Designing an antibody against the mouse plasma kallikrein Apple domain

The target is an Apple domain of mouse plasma kallikrein: CHRDIYKGLDMRGSNFNISKTDNIEECQKLCTNNFHCQFFTYATSAFYRPEYRKKCLLKHSASGTPTSIKSADNLVSGFSLKSC

The starting antibody Fv, with heavy (HC) and light (LC) chains each numbered sequentially: VH: EVQLVQSGAEVKKPGASVKVSCKASGYTLTKVMHHWVRQAPGQGLEWIGGILLSEDTIKYRRKFQGRVTMTADTSTSTVYMELSSLRSEDTAVYYCTRNFPGYLFVNLPYWGQGTLVTVSS VL: DVQVTQSPSSLSASVGDRVTITCRSSQSIDEDVDLSSLSWYLHKPGKAPQLLIYGTELRASGVPDRFSGSGSGTDFTLTISSLQPEDFATYYCLQSDINPATFGQGTKVEIK

Backbone model:
């Protein structure tokens, strides 16, 4: 069970859903409740591209873990809590 | 059950306008993006534009900018597309379609039955 | 605007054949923001288009296992592992990362 939140990181994989959420906790809840979602990235209200601010990106990969990780200002990543 | 039911076929003369309606049922209109897609005879699918009411977003493909207007009426759960200054090349089947909930990019699981618009002199 | 080119434009194949359709965008997509915005549609005359694949590789509800999608950057594929008689149709990809959303020109699949 990976409860940690990784600020300033973009955990990359196969994004299949983008939704507006008010905060990171709501984004993690969407991922936890989505059958396909294994990890997520949330763009905060300070993200440089306005169209992605407060957007929750749900992701998966074949291994169940990110295929790569990049540093990115105002992105926050985390895992589904289904296994908790 | 999600349903999109479009208005009937139209025959128009060049220079006229057409307004196609798309009545939505089984969901809340304002929270999903709706799109219009057309197919002219012998041609492929062409995205015209999309509307998302909850974010006050309307997007048009550039070639339709200035001739197309997309609107919605939440009280009747209906989206509309109006295309003005019609030309013969606007003859096509026009489809109303919508996203999965919670998506910003275009993916189109639900489609109306299509509306044939014929522009002939 | 992004140009999206499908290959081939048409093909003829037998029932049971493996069919691969490619979709190439003129610009790399889904890389500036980590997205999976490519989708695939099936269209038969007289019917509305049907979503087959979204998120580059996810099958829509009710779509048989013989359909699969893959790809990244500029190059994406739809594979039909064992073509069936009902698979006669025209197939379209759609990119939606870079506005405006853009369909490929279509690939007509004829069964012989």
């Amino acid at each position: 069970c990976h409860r940690d939140i990784y600020k300033g990181l973009d955990m990359r994989g196969s994004n299949f859903n983008i939704s507006k959420t008010d905060n990171i906790e709501e984004c993690q809840k969407l991922c936890t409740n989505n059958f396909h979602c294994q990890f997520f990235t949330y763009a905060t209200s300070a993200f440089y591209r306005p169209e992605y601010r407060k957007k929750c990106l749900l992701k998966h990969s074949a291994s169940g873990t990110p295929t790569s990780i990049k540093s990115a200002d105002n992105l926050v990543s985390g895992f589904s809590l289904k296994s908790c | 059950e999600v349903q999109l039911v479009q208005s009937g076929a139209e025959v128009k003369k060049p220079g006229a306008s057409v307004k196609v309606s798309c009545k939505a049922s089984g969901y809340t209109l304002t929270k999903v993006m709706h799109h219009w897609v057309r197919q002219a005879p012998g041609q492929g699918l062409e995205w015209i534009g999309g509307i998302l009411l909850s974010e006050d977003t309307i997007k048009y493909r550039r070639k339709f900018q200035g001739r197309v207007t997309m609107t919605a009426d939440t009280s009747t759960s209906t989206v509309y597309m109006e295309l003005s200054s019609l030309r013969s090349e606007d003859t096509a089947v026009y489809y109303c379609t919508r996203n999965f909930p919670g998506y910003l990019f275009v993916n189109l699981p639900y489609w109306g039955q299509g509306t044939l618009v014929t522009v002939s002199s | 605007d992004v140009q999206v080119t499908q290959s081939p434009s048409s093909l003829s194949a037998s029932v049971g054949d493996r069919v691969t359709i490619t979709c190439r965008s003129s610009q790399s997509i889904d890389e500036d923001v980590d997205l999976s915005s490519l989708s695939w549609y099936l269209h038969k005359p007289g019917k509305a288009p049907q979503l087959l694949i979204y998120g580059t590789e996810l099958r829509a509800s009710g779509v048989p296992d013989r359909f699969s999608g893959s790809g990244s950057g500029t190059d994406f594929t739809l594979t039909i592992s064992s073509l069936q008689p009902e698979d006669f149709a025209t197939y379209y990809c759609l990119q939606s990362d870079i506005n405006p959303a853009t369909f490929g020109q279509g690939t007509k699949v004829e069964i012989k």

Every structure and binding outcome here is a computational estimate, and none has been measured.

The first candidate combines HC G102S and L104Y in CDR-H3 with LC S36G in CDR-L1. The starting design, our first parent, has no reliable pose, so the old contacts are unknown. The predicted binding call is no change, and the parent stays. HC Ser102 hydrogen-bonds to the target's Ile18 backbone and HC Tyr104 to its Arg49, Glu51 and Tyr52, while LC Gly36 grazes its Arg12, all without evident benefit.

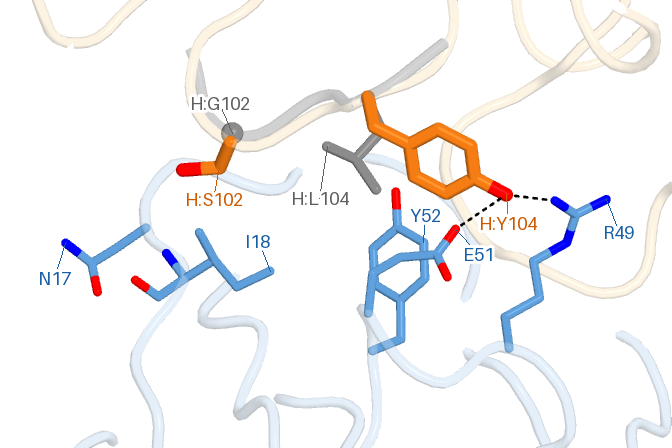
HC L104Y and G102S near target Ile18, Arg49, Glu51 and Tyr52, with the old binder overlaid on the new pose (old side chains gray, new orange, target blue). Dashes in these pictures mark polar contacts in a single prediction; only those that persist from model to model count as bonds in the text.

The next candidate joins HC L104Y to LC D32I and S36T, again without known contacts to start from. Modeling places it below the parent. It has no trustworthy pose either, so the loss goes unexplained.

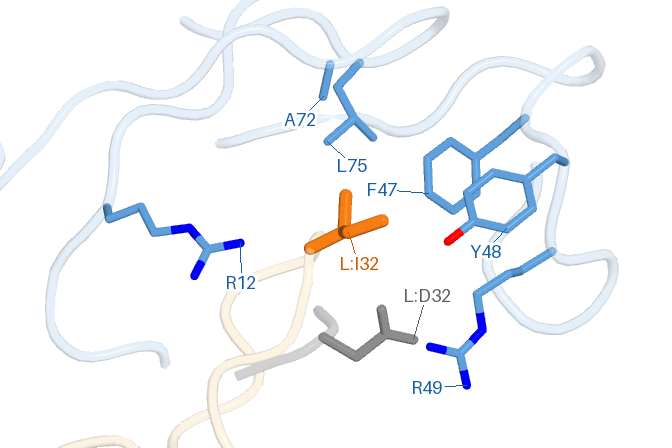
LC D32I near target Arg12, Phe47 and Arg49.

HC N99D and L108A, both in the still unplaced CDR-H3, now accompany LC S36T. In the model they appear to impair binding, though the call is uncertain. No dependable pose emerges to suggest why.

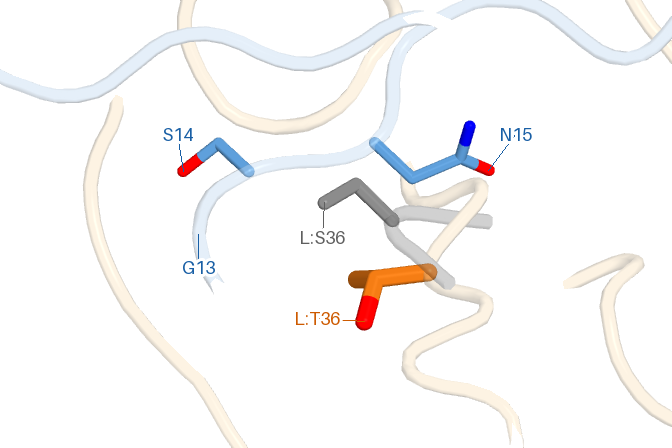
LC S36T beside target Gly13, Ser14 and Asn15.

HC P101E and LC L38Y alter CDR-H3 and CDR-L1 of the same parent. They yield a binder predicted to grip more firmly, and it becomes the parent. There is now a credible pose, with the HC Glu101 backbone hydrogen-bonded to target His36. LC Tyr38 makes no lasting target contact. The benefit may come from loop shape, since replacing proline frees the backbone, but neither change can be credited alone.

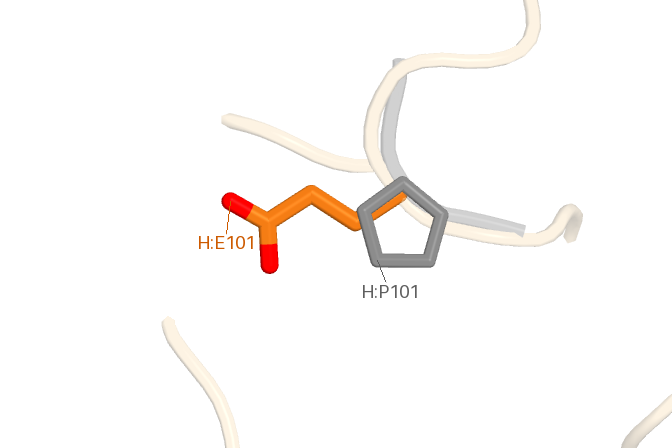
HC P101E, with the old binder overlaid on the new pose.

HC Y103F removes the hydroxyl from a CDR-H3 tyrosine that rests against target Phe16, His36 and His60 and hydrogen-bonds to His60. Predicted binding improves greatly, and the change is kept. HC Phe103 lies against target Phe16 and Asn17. The HC Leu104 backbone switches partners from target Phe16 to Ile18, HC Gly102 bonds to target Ser19, and HC Glu101 releases target His36. Losing the hydroxyl may let the loop settle farther along the target's strand.

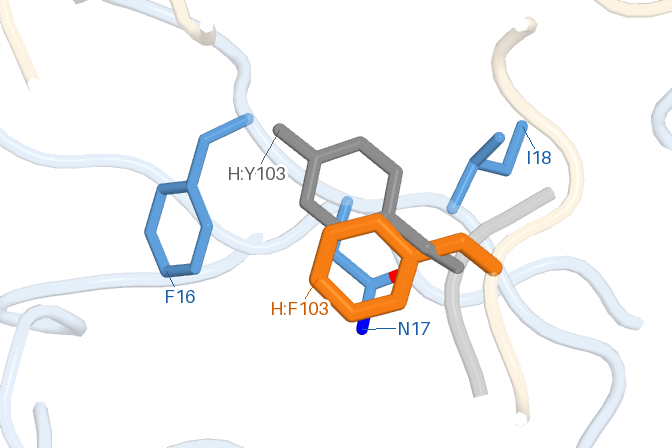
HC Y103F near target Phe16, Asn17 and Ile18, with the old binder overlaid on the new pose.

HC F103Y restores that hydroxyl, alongside HC L104E and LC P100T. In the parent, HC Phe103 touches target Phe16 and Asn17, HC Leu104 touches target Ile18, Ser19 and Lys55, and LC Pro100 in CDR-L3 has no stable partner. The computed call is a gain, and all three carry forward.

HC Glu104 keeps the backbone pairing with target Ile18, adding a salt bridge to Lys55 and a hydrogen bond to the Lys20 backbone. An acid plausibly suits that lysine-flanked spot, though it is not tested alone. LC Thr100 makes no steady contact. HC Tyr103 keeps the phenylalanine's partners, so the hydroxyl seems tolerable in this arrangement.

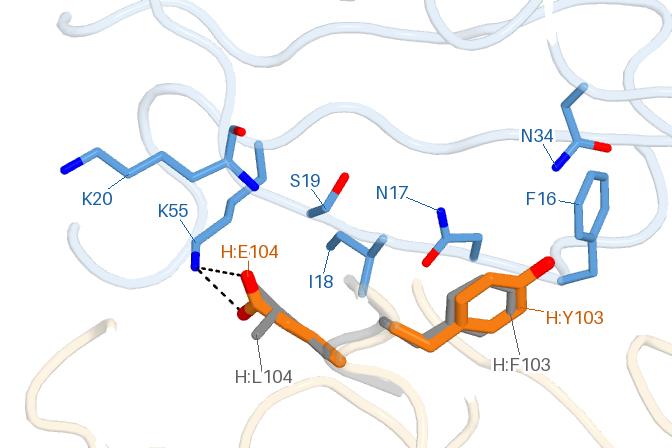
HC L104E and F103Y with target Phe16, Ile18, Lys20 and Lys55.

HC Y103N replaces the ring lying on target Phe16 and Asn17, while LC G55S alters a CDR-L2 glycine that skims target Ser14, Asn15 and Phe16. The prediction puts this candidate level with the parent, which stays. HC Asn103 bonds to the target backbone at Phe16 and Ile18, and LC Ser55 to target Asn15 and His60. These gains may be offset elsewhere, as when LC Tyr54 leaves target Phe16.

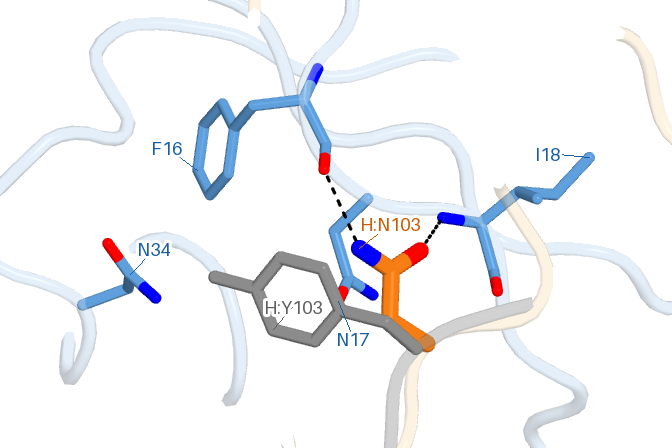
HC Y103N beside target Phe16, Asn17 and Ile18.

HC E104D shortens the acid that reaches target Lys20 and Lys55, and HC N107L replaces an amide bonded to the target's Phe16 backbone. As modeled, the pair weakens binding slightly. HC Asp104 keeps the salt bridge but loses the bond to target Lys20, and HC Leu107 finds no lasting contact. Leucine's side chain cannot hydrogen-bond, which may account for part of the cost.

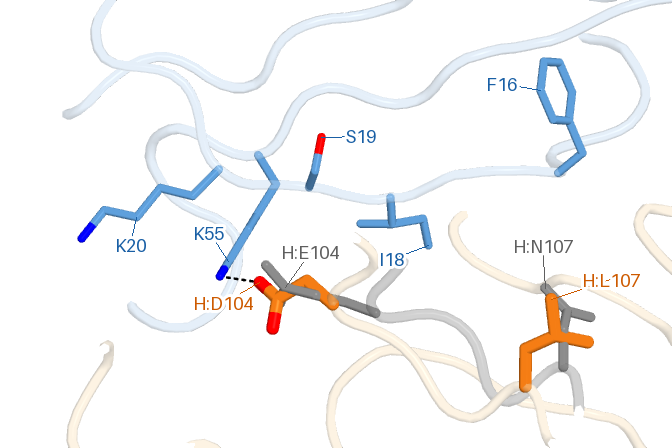
HC E104D and N107L with target Phe16, Ile18, Lys20 and Lys55.

HC Y103V trades the ring on target Phe16 and Asn17 for a small branched side chain. The resulting binder is expected to hold about as firmly, and the parent is retained. HC Val103 touches only target Asn17, while HC Phe105 picks up target Leu57. The ring seems dispensable here.

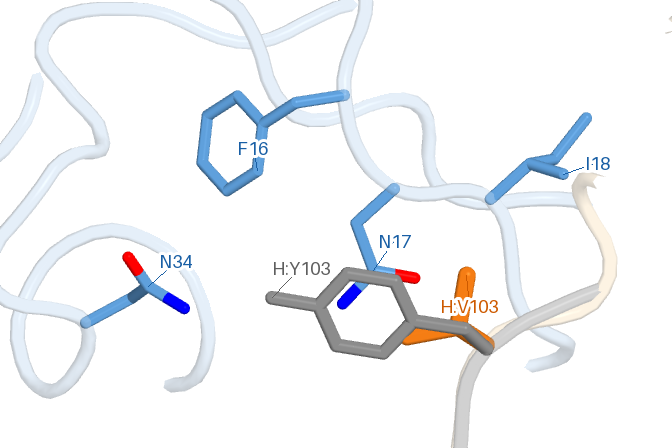
HC Y103V near target Phe16 and Asn17.

HC E104P replaces the glutamate bonded to target Ile18, Lys20 and Lys55. The change is predicted to impair binding. Proline still nestles against target Ile18 and Ser19, but all three bonds vanish, and neighboring HC Phe105 comes away from target Asn15 and Asn17. Proline lacks a backbone NH and restricts loop shape, which likely disrupts pairing with the strand.

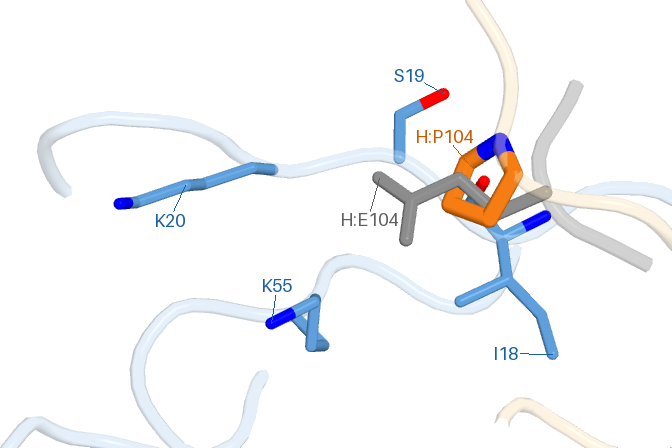
HC E104P with target Ile18, Ser19, Lys20 and Lys55.

HC E104D returns with HC E55Q and LC I98L. HC Glu104 bridges to target Lys55, HC Glu55 in CDR-H2 just brushes target Lys20, and LC Ile98 in CDR-L3 sits against target Glu51, Tyr52 and Lys55. The predicted call is no change, so the parent stands. HC Asp104 retains the backbone pairing and salt bridge, HC Gln55 has no regular partner, and LC Leu98 adds target Ile18 to its packing. The shorter acid looks acceptable in this company.

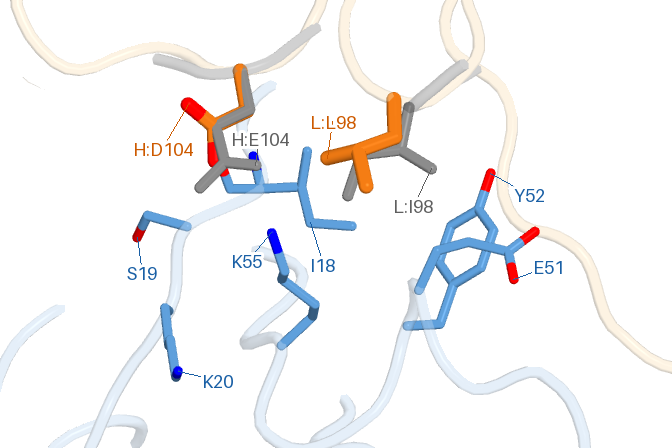
HC E104D and LC I98L near target Ile18, Glu51, Tyr52 and Lys55.

LC D34Q changes a CDR-L1 aspartate that leans on target Arg12 and bonds through its backbone to target Asn15. Modeling ranks it below the parent. Glutamine keeps both contacts, but LC Asp32, Ser36 and Glu57 lose hydrogen bonds to target Arg12, Asn15 and Ser14, respectively, even as CDR-H3 gains contacts. A short acid beside the arginine may help seat the light chain.

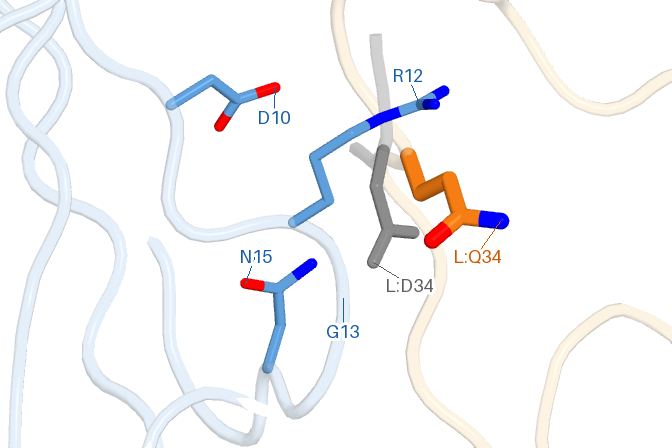
LC D34Q beside target Arg12 and Asn15.

LC E57D shortens a CDR-L2 glutamate that hydrogen-bonds to target Ser14 and His60. It appears to leave modeled binding unaffected and is not adopted. LC Asp57 keeps only the bond to target His60. New salt bridges from LC Asp30 and Asp32 to target Arg49 and Lys70 may compensate.

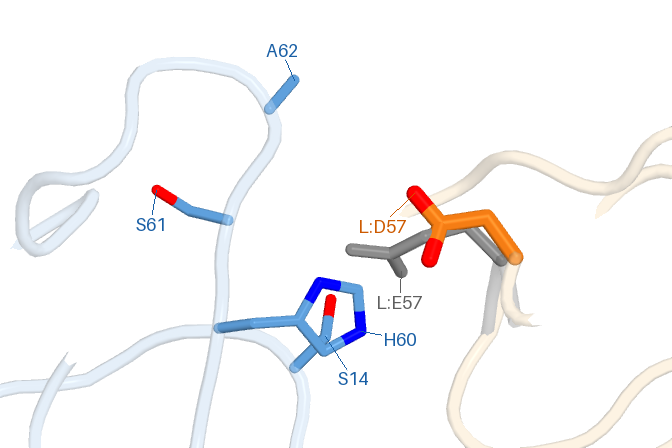
LC E57D near target Ser14 and His60.

HC E104M removes the charge facing target Lys55, and LC S36H replaces a serine whose backbone bonds to target Asn15. This binder is predicted to grip about as firmly as the parent, which remains. Both positions keep their backbone bonds, and HC Met104 lies along target Ile18, Ser19 and Lys55. Packing can apparently stand in for the salt bridge.

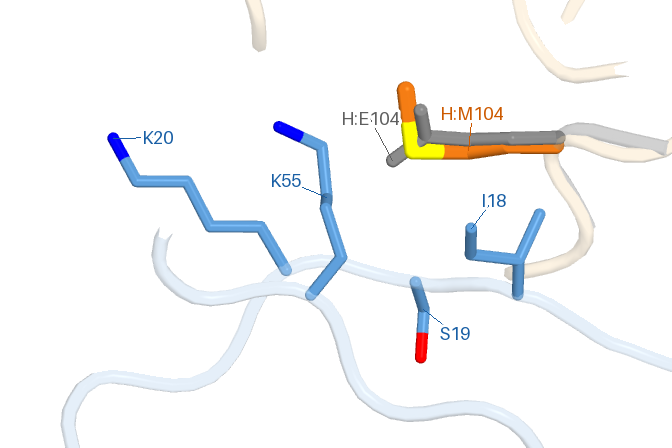
HC E104M with target Ile18, Ser19 and Lys55.

The best design is the sixth candidate, predicted to bind far better than the start. It carries HC P101E and L104E with LC L38Y and P100T, and HC Tyr103 is back as it began.

Its sequence is: VH: EVQLVQSGAEVKKPGASVKVSCKASGYTLTKVMHHWVRQAPGQGLEWIGGILLSEDTIKYRRKFQGRVTMTADTSTSTVYMELSSLRSEDTAVYYCTRNFEGYEFVNLPYWGQGTLVTVSS VL: DVQVTQSPSSLSASVGDRVTITCRSSQSIDEDVDLSSYSWYLHKPGKAPQLLIYGTELRASGVPDRFSGSGSGTDFTLTISSLQPEDFATYYCLQSDINTATFGQGTKVEIK

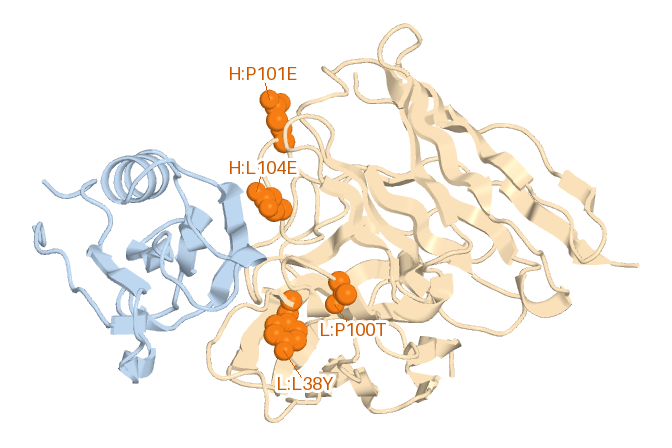
The final complex, with the target pale blue, the binder pale orange and side chains that differ from the start as orange spheres.

The predictions favor a CDR-H3 that runs along the target strand from Asn15 to Lys20. HC position 104 should pair its backbone with target Ile18. Glutamate suits it, and aspartate or methionine can serve alongside other changes. HC Phe105 supplies aromatic packing and HC Asn107 an amide for the target's Phe16 backbone. Once the loop is seated, HC position 103 accepts smaller side chains, polar or hydrophobic.

On the light chain, the favored design places a short acid, LC Asp34, by target Arg12, and either acid works at LC position 57 by target His60. Hydrophobic LC Leu35 and Ile98 meet target Tyr52, while LC Leu58 covers target Phe16, His36 and His60. The predictions argue against proline at HC 104, glutamine at LC 34 and, more tentatively, leucine at HC 107. They also caution against trusting a new hydrogen bond without checking what the rest of the interface gives up.